Target, a CENP-V/GFA domain-containing protein from leotiomyceta: MSSGHCLCGGVKVEVSGDPVAVVLRYCLDCRKTSGSTHGLNWVVPGDLVQLEGPSKTFTKLSKAGNPVTNTFCPTCGTTVFRDGPAAPGIKFVKAGIFDGPELLATIKPQGEIFVSRRPVWMSPIEGASQKKEMME

Starting design, a 68-residue minibinder: DKREIVEKFIEAFFKHDSEKMKEIFKEAGGDAELFFKLLEEFVSEDELDEYDFEDLEVNVIIIKKYLN

Predicted complex (target, then binder):
């Protein structure tokens, strides 16, 4: 059981199992939703995720036309997860919402994605796979 | 060929056809790392953005985890 909440505490998220993957992503939209150089996502079956409190959603279309829905606290702006039909039954939970630094310290990412966007002053995570998105 | 495998997988992805994606993954050898490399090699940013690519990879992860 992993519990987290938005900055103001009004929106709470509980995960009643283990993520199937933990991934650090340097995508541009991840920067906007997290206010950081990257996002840290727990990839979780949606039936293990409990959402409580007054949340709101924002949906945009991906380039392929798939709806991508971010769920957030409208009071403080914290994004808690995203989902959509392109990964059916999955929620990408923003791991930074979980309480206590010990949880984040013990569950490290197995991979980094979009590493071409990693700031040059950040080092790769030792032992994690390094995935370059298809481009160029 | 490998391009055709990726194209069929992408088509199934757009239809959200999980069973077809599983079939294609198994036919390609069932190796998730190799399959990610195939996706990176043959899928272009002209067709897919960061969300699309992430969702494709997650589908592969889920299929591998529950492949029997």
């Amino acid at each position: 059981m992993s519990s987290g909440h938005c900055l103001c505490g009004g929106v709470k998220v509980e995960v009643s199992g283990d993520p199937v993957a933990v991934v650090l992503r340097y995508c541009l939209d991840c920067r906007k939703t997290s206010g950081s150089t990257h996002g840290l996502n727990w990839v979780v079956p949606g039936d293990l995720v409990q959402l409580e409190g007054p949340s709101k959603t924002f949906t945009k279309l991906s380039k392929a036309g798939n709806p991508v829905t971010n769920t957030f606290c409208p009071t403080c702006g914290t994004t808690v997860f995203r989902d959509g039909p392109a990964a059916p039954g999955i929620k990408f939970v923003k791991a930074g919402i979980f309480d206590g630094p010990e949880l984040l310290a013990t569950i490290k990412p197995q991979g980094e994605i979009f590493v071409s966007r990693r700031p040059v002053w950040m080092s790769p995570i030792e032992g994690a796979s390094q995935k370059k998105e298809m481009m160029e | 060929d490998k391009r055709e495998i990726v194209e069929k997988f992408i088509e199934a992805f757009f239809k959200h056809d999980s069973e077809k994606m599983k079939e294609i993954f198994k036919e390609a050898g069932g190796d998730a790392e190799l399959f990610f490399k195939l996706l990176e090699e043959f899928v272009s940013e002209d067709e897919l953005d960061e969300y699309d690519f992430e969702d494709l990879e997650v589908n592969v992860i889920i299929i591998k985890k529950y492949l029997n």

The site on the target comprised a hydrophobic strand surface (Val20, Val43, Ile90, Phe92), a charged region (Arg25, Asp29, Arg82, Arg117), and loops around Lys63 and Ala86. The binder met it mainly through helix 4 and the preceding loop. All structures and changes in binding described here came from computation, not experiment.

## Step 1: Position 58

Val58, in helix 4, lay against target Val43, Ile90 and Phe92. The substitution Val58 to Ala was predicted to be advantageous and was carried forward. Alanine lost target Val43 but kept the other contacts, so a smaller side chain may have let the helix settle more comfortably.

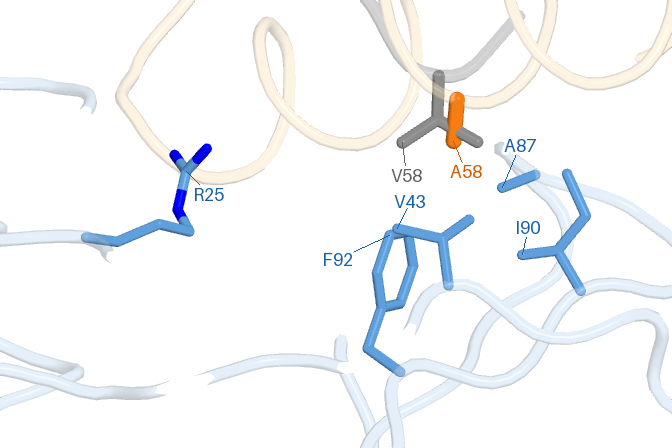
Val58 to Ala, with the old side chain gray, the new one orange, and target residues including Val43, Ile90 and Phe92 blue. Dashes in these pictures mark polar contacts in a single prediction; the text follows the consensus of the predictions, so the two can differ.

## Step 2: Positions 47 and 51

Glu47 to Ile was paired with Tyr51 to Lys. Loop residue Glu47 grazed target Lys63 and Ala64, while Tyr51, in helix 4, hydrogen-bonded to target Asp29 and touched Lys60, Val68 and Arg82. The modelled interface deteriorated, and both were discarded. Lys51 formed a salt bridge with target Asp29 but sat near target Lys60, where repulsion may have offset the gain.

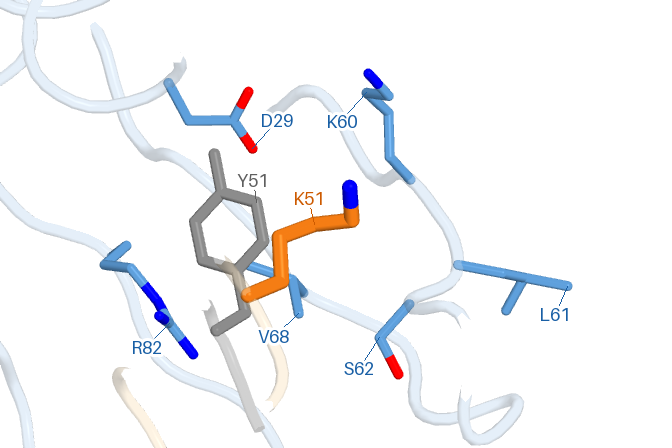
Tyr51 to Lys among target Asp29, Lys60, Val68 and Arg82.

## Step 3: Positions 47 and 61

Glu47 to Met altered the same loop position, and Ile61 to Thr changed a helix 4 residue resting on target Val20 and Ala21. The pair was predicted to be very damaging and was dropped. The binder could no longer be placed reliably. A polar group may suit that hydrophobic patch poorly, though neither substitution was isolated.

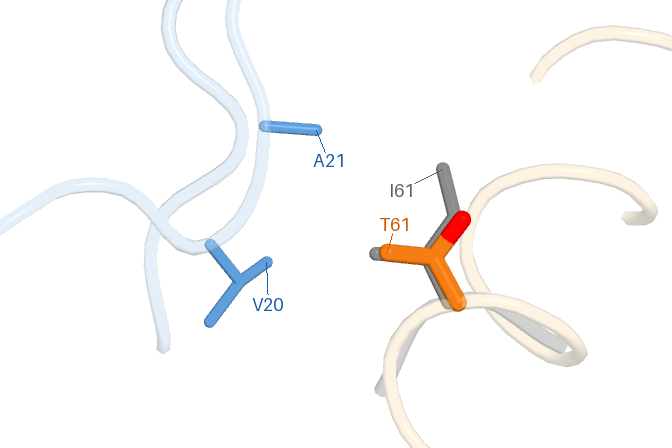
Ile61 to Thr beside target Val20 and Ala21.

## Step 4: Positions 45 and 51

Glu45 to Phe accompanied Tyr51 to Phe. Loop residue Glu45 touched target Met135 and bonded through its backbone to target Lys63; Tyr51 hydrogen-bonded to target Asp29. Predicted to be severely harmful, the combination was rejected. No dependable binding arrangement emerged. Losing the tyrosine hydroxyl may have mattered, as may placing a hydrophobic ring in the loop.

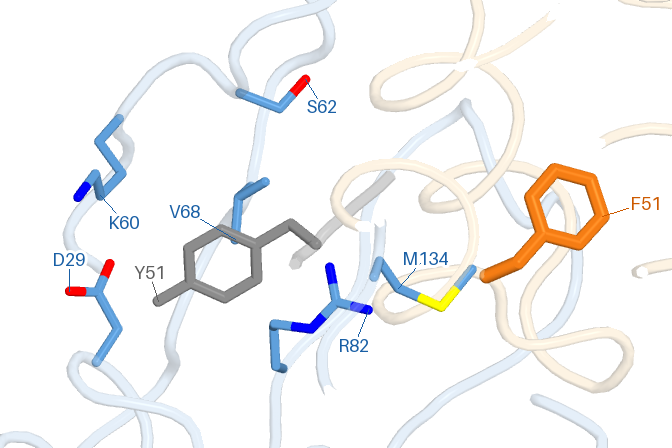
Tyr51 to Phe, laid onto the earlier design's pose, near target Asp29, Val68 and Arg82.

## Step 5: Position 59

Asn59, in helix 4, hydrogen-bonded to the backbone of target Ala86. Asn59 to His was predicted to be harmful and was not kept. Histidine preserved the bond and reached target Ala87, while binder His16 lost contact with target Ala86. The larger ring perhaps disturbed the fit around this loop.

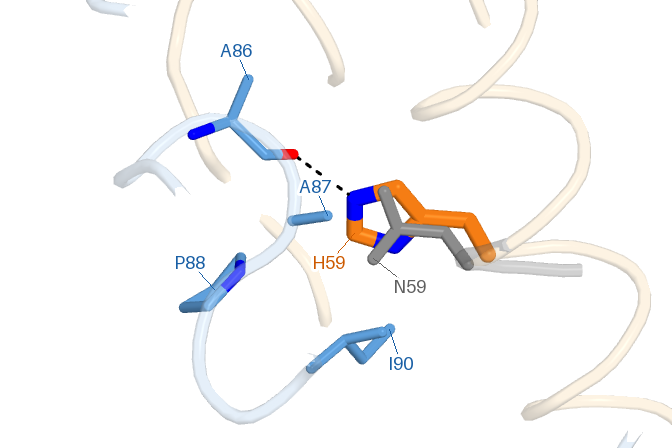
Asn59 to His beside target Ala86, Ala87 and Pro88.

## Step 6: Position 52

Asp52 to Thr replaced a helix 4 residue that hydrogen-bonded to target Ser62, Asn66 and the backbone of Ala64. The modelled interface deteriorated sharply, so Asp52 stayed. The variant's placement was uncertain, probably because threonine's hydroxyl could not reproduce the network organized by a carboxylate.

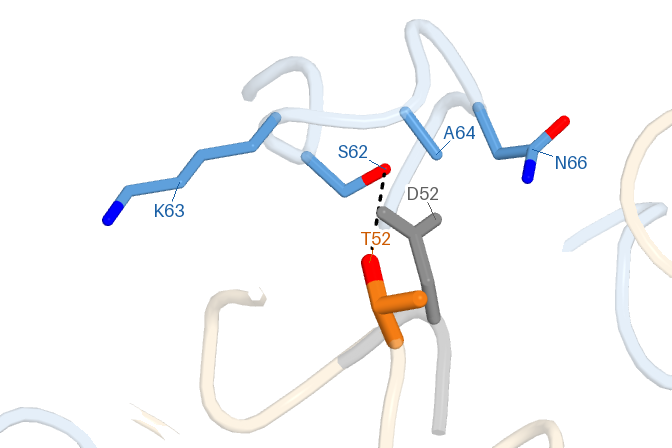
Asp52 to Thr with target Ser62, Ala64 and Asn66.

## Step 7: Positions 16 and 48

His16 to Tyr and Leu48 to Trp both fell in loops. His16 hydrogen-bonded to target Asn66 and lay against Pro85 and Ala86, whereas Leu48 only brushed target Lys63 and Ala64. Together they were predicted to be helpful, and they joined Ala58 in the best design so far. Tyr16 kept the same partners and Trp48 remained peripheral. Tyrosine may have covered the target loop better, but the contacts did not establish which substitution helped.

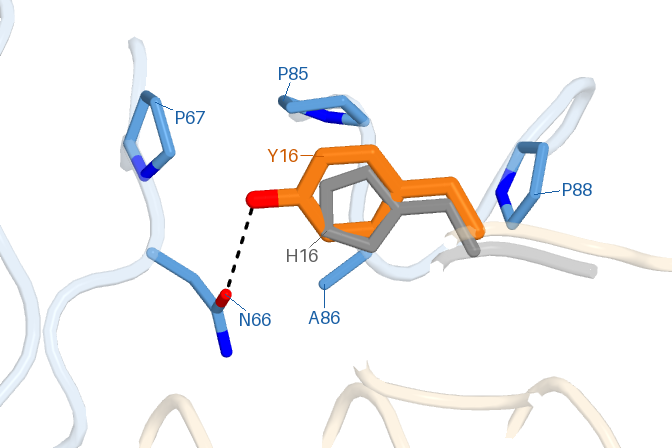
His16 to Tyr against target Asn66, Pro85 and Ala86.

## Step 8: Positions 21, 50 and 62

This step combined Met21 to Lys, Glu50 to Asp and Ile62 to Tyr. Met21, in helix 2, had no lasting target contact. In helix 4, Glu50 touched target Arg25, Cys27, Asp29 and Phe114, and Ile62 met target Val20 and Ile90. The set was predicted to be highly damaging and was abandoned. Asp50 gained a salt bridge to target Arg117, Tyr62 exchanged target Val20 for Pro45, and Lys21 skimmed target Ala86 and Pro88. Bulk at position 62 or charge at 21 could have been responsible.

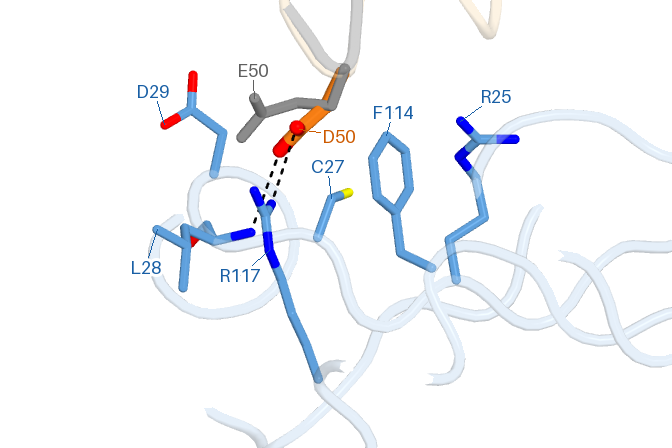
Glu50 to Asp among target Cys27, Phe114 and Arg117.

## Step 9: Positions 33 and 53

Glu33 to Arg changed a helix 3 residue beside target Glu136, and Phe53 to Ile a helix 4 residue against target Glu133 and Met134. The modelled interface deteriorated, and neither was retained. Arg33 removed a like-charge pairing and Ile53 kept the same neighbours, so the contacts left the result unexplained.

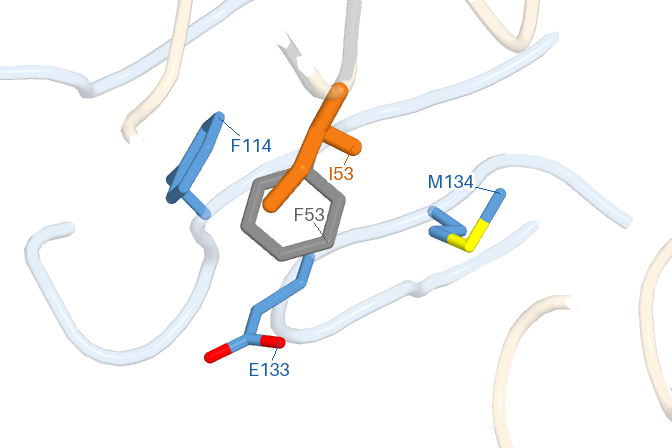
Phe53 to Ile near target Phe114, Glu133 and Met134.

## Step 10: Positions 40 and 54

Glu40 to Lys came with Glu54 to Asp. Glu40, in helix 3, lay near target Glu133 and Met134. Glu54, in helix 4, formed salt bridges with target Arg25 and Arg82, hydrogen-bonded to target Asn41 and touched Phe92. The pair was predicted to be very harmful and was set aside. No trustworthy complex was obtained. Aspartate was plausibly too short to span the arginines, although Lys40 may have contributed.

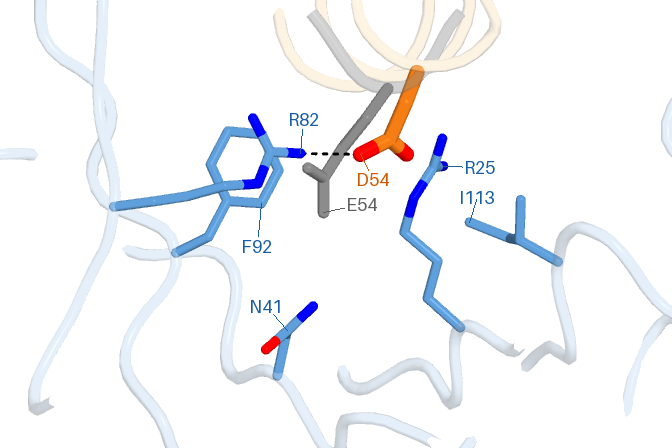
Glu54 to Asp with target Arg25, Asn41 and Arg82.

## Step 11: Positions 51, 53 and 59

Helix 4 received Tyr51 to Asp, Phe53 to Tyr and Asn59 to Met. Tyr51 and Asn59 had hydrogen-bonded to target Asp29 and Ala86 respectively, and Phe53 had touched target Glu133 and Met134. These substitutions were predicted to be damaging and went no further. Asp51 paired with target Arg82 but faced the like charge of target Asp29, Tyr53 shifted to target Phe114, and Met59 met target Ala87 and Pro88. Repulsion and the lost hydrogen bonds probably outweighed the gains.

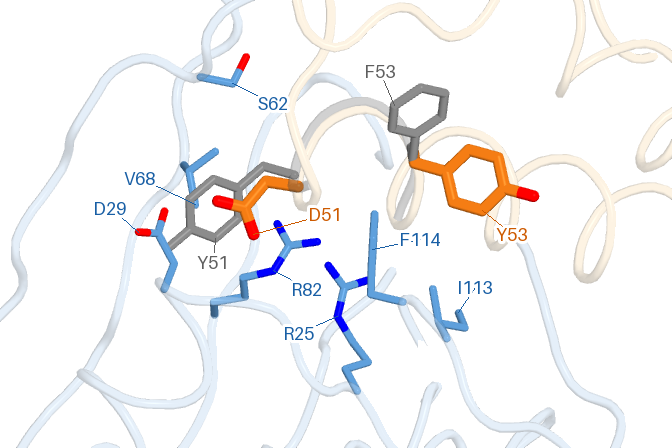
Tyr51 to Asp and Phe53 to Tyr near target Asp29, Arg82 and Phe114.

## Step 12: Positions 45, 50 and 52

Glu45 to Gln, Glu50 to Tyr and Asp52 to Thr were made together. Glu45 adjoined target Lys63 and Glu133, Glu50 lay against target Cys27 and Phe114, and Asp52 bonded to target Ser62, Ala64 and Asn66. The modelled interface deteriorated greatly, and the variant was discarded. Its position on the target was unresolved. Thr52, already damaging alone, could have sufficed to explain this.

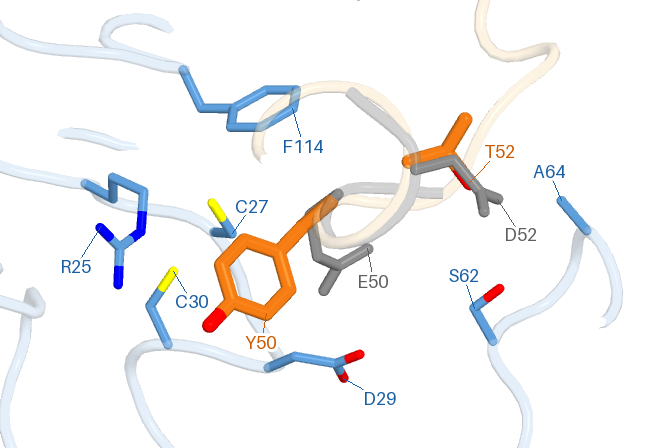
Glu50 to Tyr and Asp52 to Thr with target Cys27, Ser62, Ala64 and Phe114.

## Step 13: Position 34

Leu34 to Phe altered a helix 3 residue without persistent target contact. It was predicted to be tolerated, but brought no clear gain and was not adopted. Phenylalanine also stayed off the interface, which probably explained the indifference.

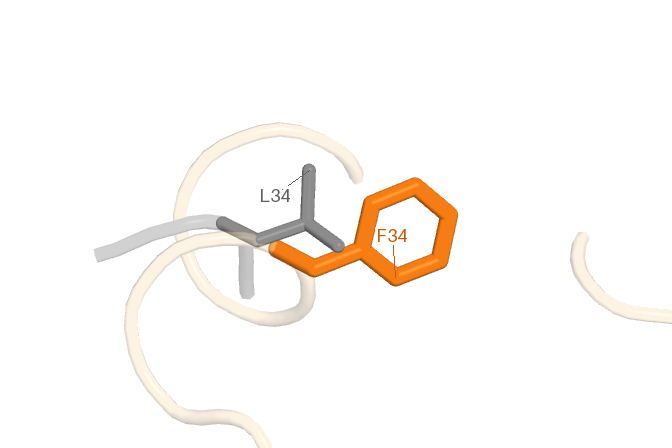
Leu34 to Phe, with no target residue close enough to draw.

## Step 14: Positions 46 and 52

Asp46 to Asn and Asp52 to Asn each exchanged an acid for its amide. Loop residue Asp46 bonded through its backbone to target Lys63, and Asp52 engaged target Ser62, Ala64 and Asn66. The exchange was predicted to be strongly harmful, and both aspartates remained. The binder found no convincing placement. Alongside the threonine result, this suggested a need for the carboxylate at 52, without excluding an effect at 46.

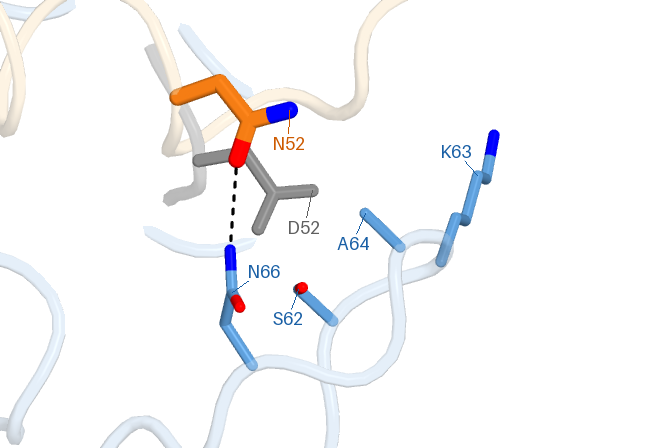
Asp52 to Asn beside target Ser62, Ala64 and Asn66.

## Step 15: Positions 39 and 48

Leu39 to Val, in helix 3, and Trp48 to Asp replaced residues in glancing contact with target Met134 and Lys63 respectively. The modelled interface deteriorated severely, and neither was kept. No reliable bound structure resulted. Such light contacts did not explain the loss; a disturbance of the binder's own conformation was one possibility.

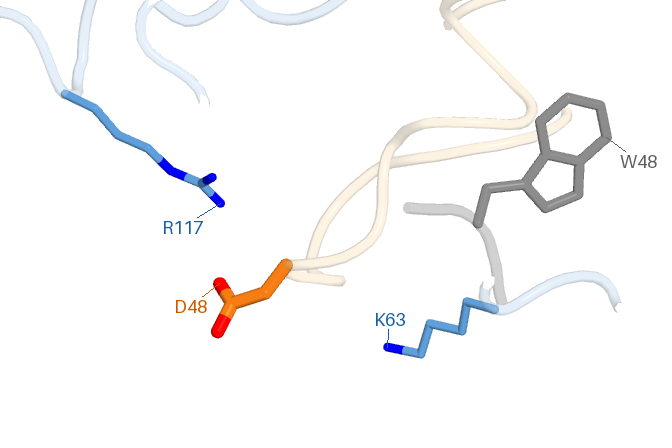
Trp48 to Asp, laid onto the earlier design's pose, with target Lys63 and Arg117.

## Step 16: Positions 16 and 48

Tyr16 to Lys was combined with the reversion Trp48 to Leu. Tyr16 contacted target Asn66, Pro85 and Ala86, while Trp48 grazed target Lys63. Predicted to be very damaging, the pair was rejected. Lys16 kept the hydrogen bond to target Asn66 but lost Ala86, and Leu48 stayed marginal. A flexible, charged chain may have covered the target loop less well than a ring.

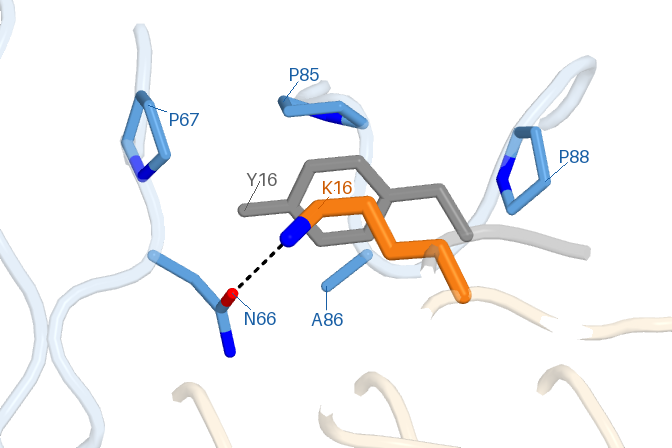
Tyr16 to Lys near target Asn66, Pro85 and Ala86.

## Step 17: Position 50

Glu50 to Asp was now made alone. Glu50 rested on target Cys27 and Phe114 and hydrogen-bonded to target Arg25 and the backbone of Asp29. The substitution was predicted to be harmless, with no real benefit, so glutamate stayed. Asp50 lost the bond to target Asp29 but gained a salt bridge with target Arg117, perhaps an even trade. This pointed to Lys21, Tyr62 or both as the likelier problem in step 8.

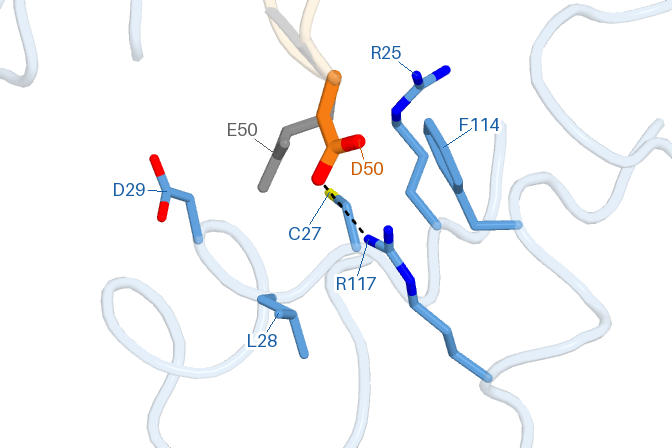
Glu50 to Asp with target Arg25, Asp29, Phe114 and Arg117.

## Step 18: Positions 48, 51 and 61

Trp48 to Leu, Tyr51 to Asn and Ile61 to Leu were introduced together. Trp48 brushed target Lys63, Tyr51 engaged target Asp29, Lys60, Val68 and Arg82, and Ile61 lay on target Val20 and Ala21. The modelled interface improved, and all were kept. Asn51 retained target Val68 and the hydrogen bond to Asp29, both leucines made only light contact, and binder Glu50 gained bonds to target Arg117 and the backbone of Leu28. A compact, neutral residue at 51 may have let its neighbour settle, though no substitution could be credited alone. The acceptance of Leu48 also cast suspicion on Lys16 in step 16.

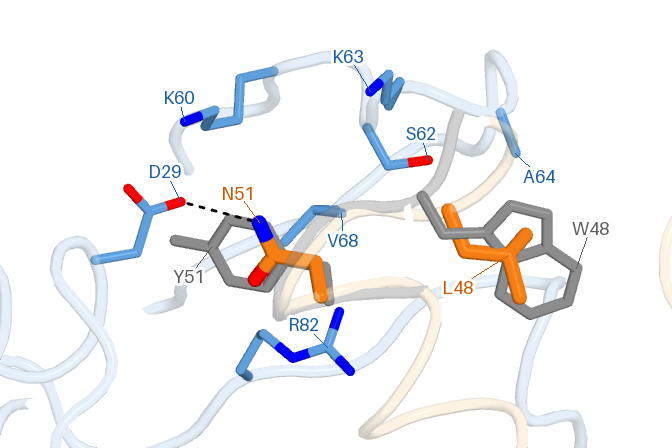
Tyr51 to Asn and Trp48 to Leu among target Asp29, Lys63, Ala64 and Val68.

## The resulting design and the target's preferences

The best design overall came from step 18: DKREIVEKFIEAFFKYDSEKMKEIFKEAGGDAELFFKLLEEFVSEDELDENDFEDLEANVLIIKKYLN

It carried His16 to Tyr, Tyr51 to Asn, Val58 to Ala and Ile61 to Leu. Its interface was modelled with confidence and was predicted to be far better than the starting one.

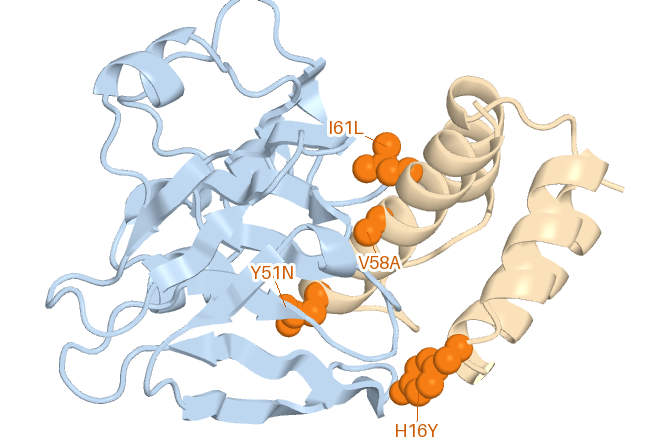
The whole final complex, with the target pale blue, the binder pale orange, and side chains differing from the start as orange spheres.

The predictions favored an interface carried by acidic residues on binder helix 4: Asp52 for target Ser62, Ala64 and Asn66, Glu54 for target Arg25 and Arg82, and either acid at 50 near target Arg117. Binder Asp55 and Glu57 added salt bridges but were never varied. Around this core, they favored a neutral hydrogen-bond donor at 51, alanine at 58, asparagine at 59, aliphatic residues at 61 and 62, and an aromatic ring at 16 against target Pro85 and Ala86.

They argued most directly against threonine at 52 and histidine at 59. With less certainty, because these substitutions came in combinations, they also disfavored neutralizing Asp52, shortening Glu54, and placing charge at 16 or 51, a polar residue at 61 or a bulky ring at 62.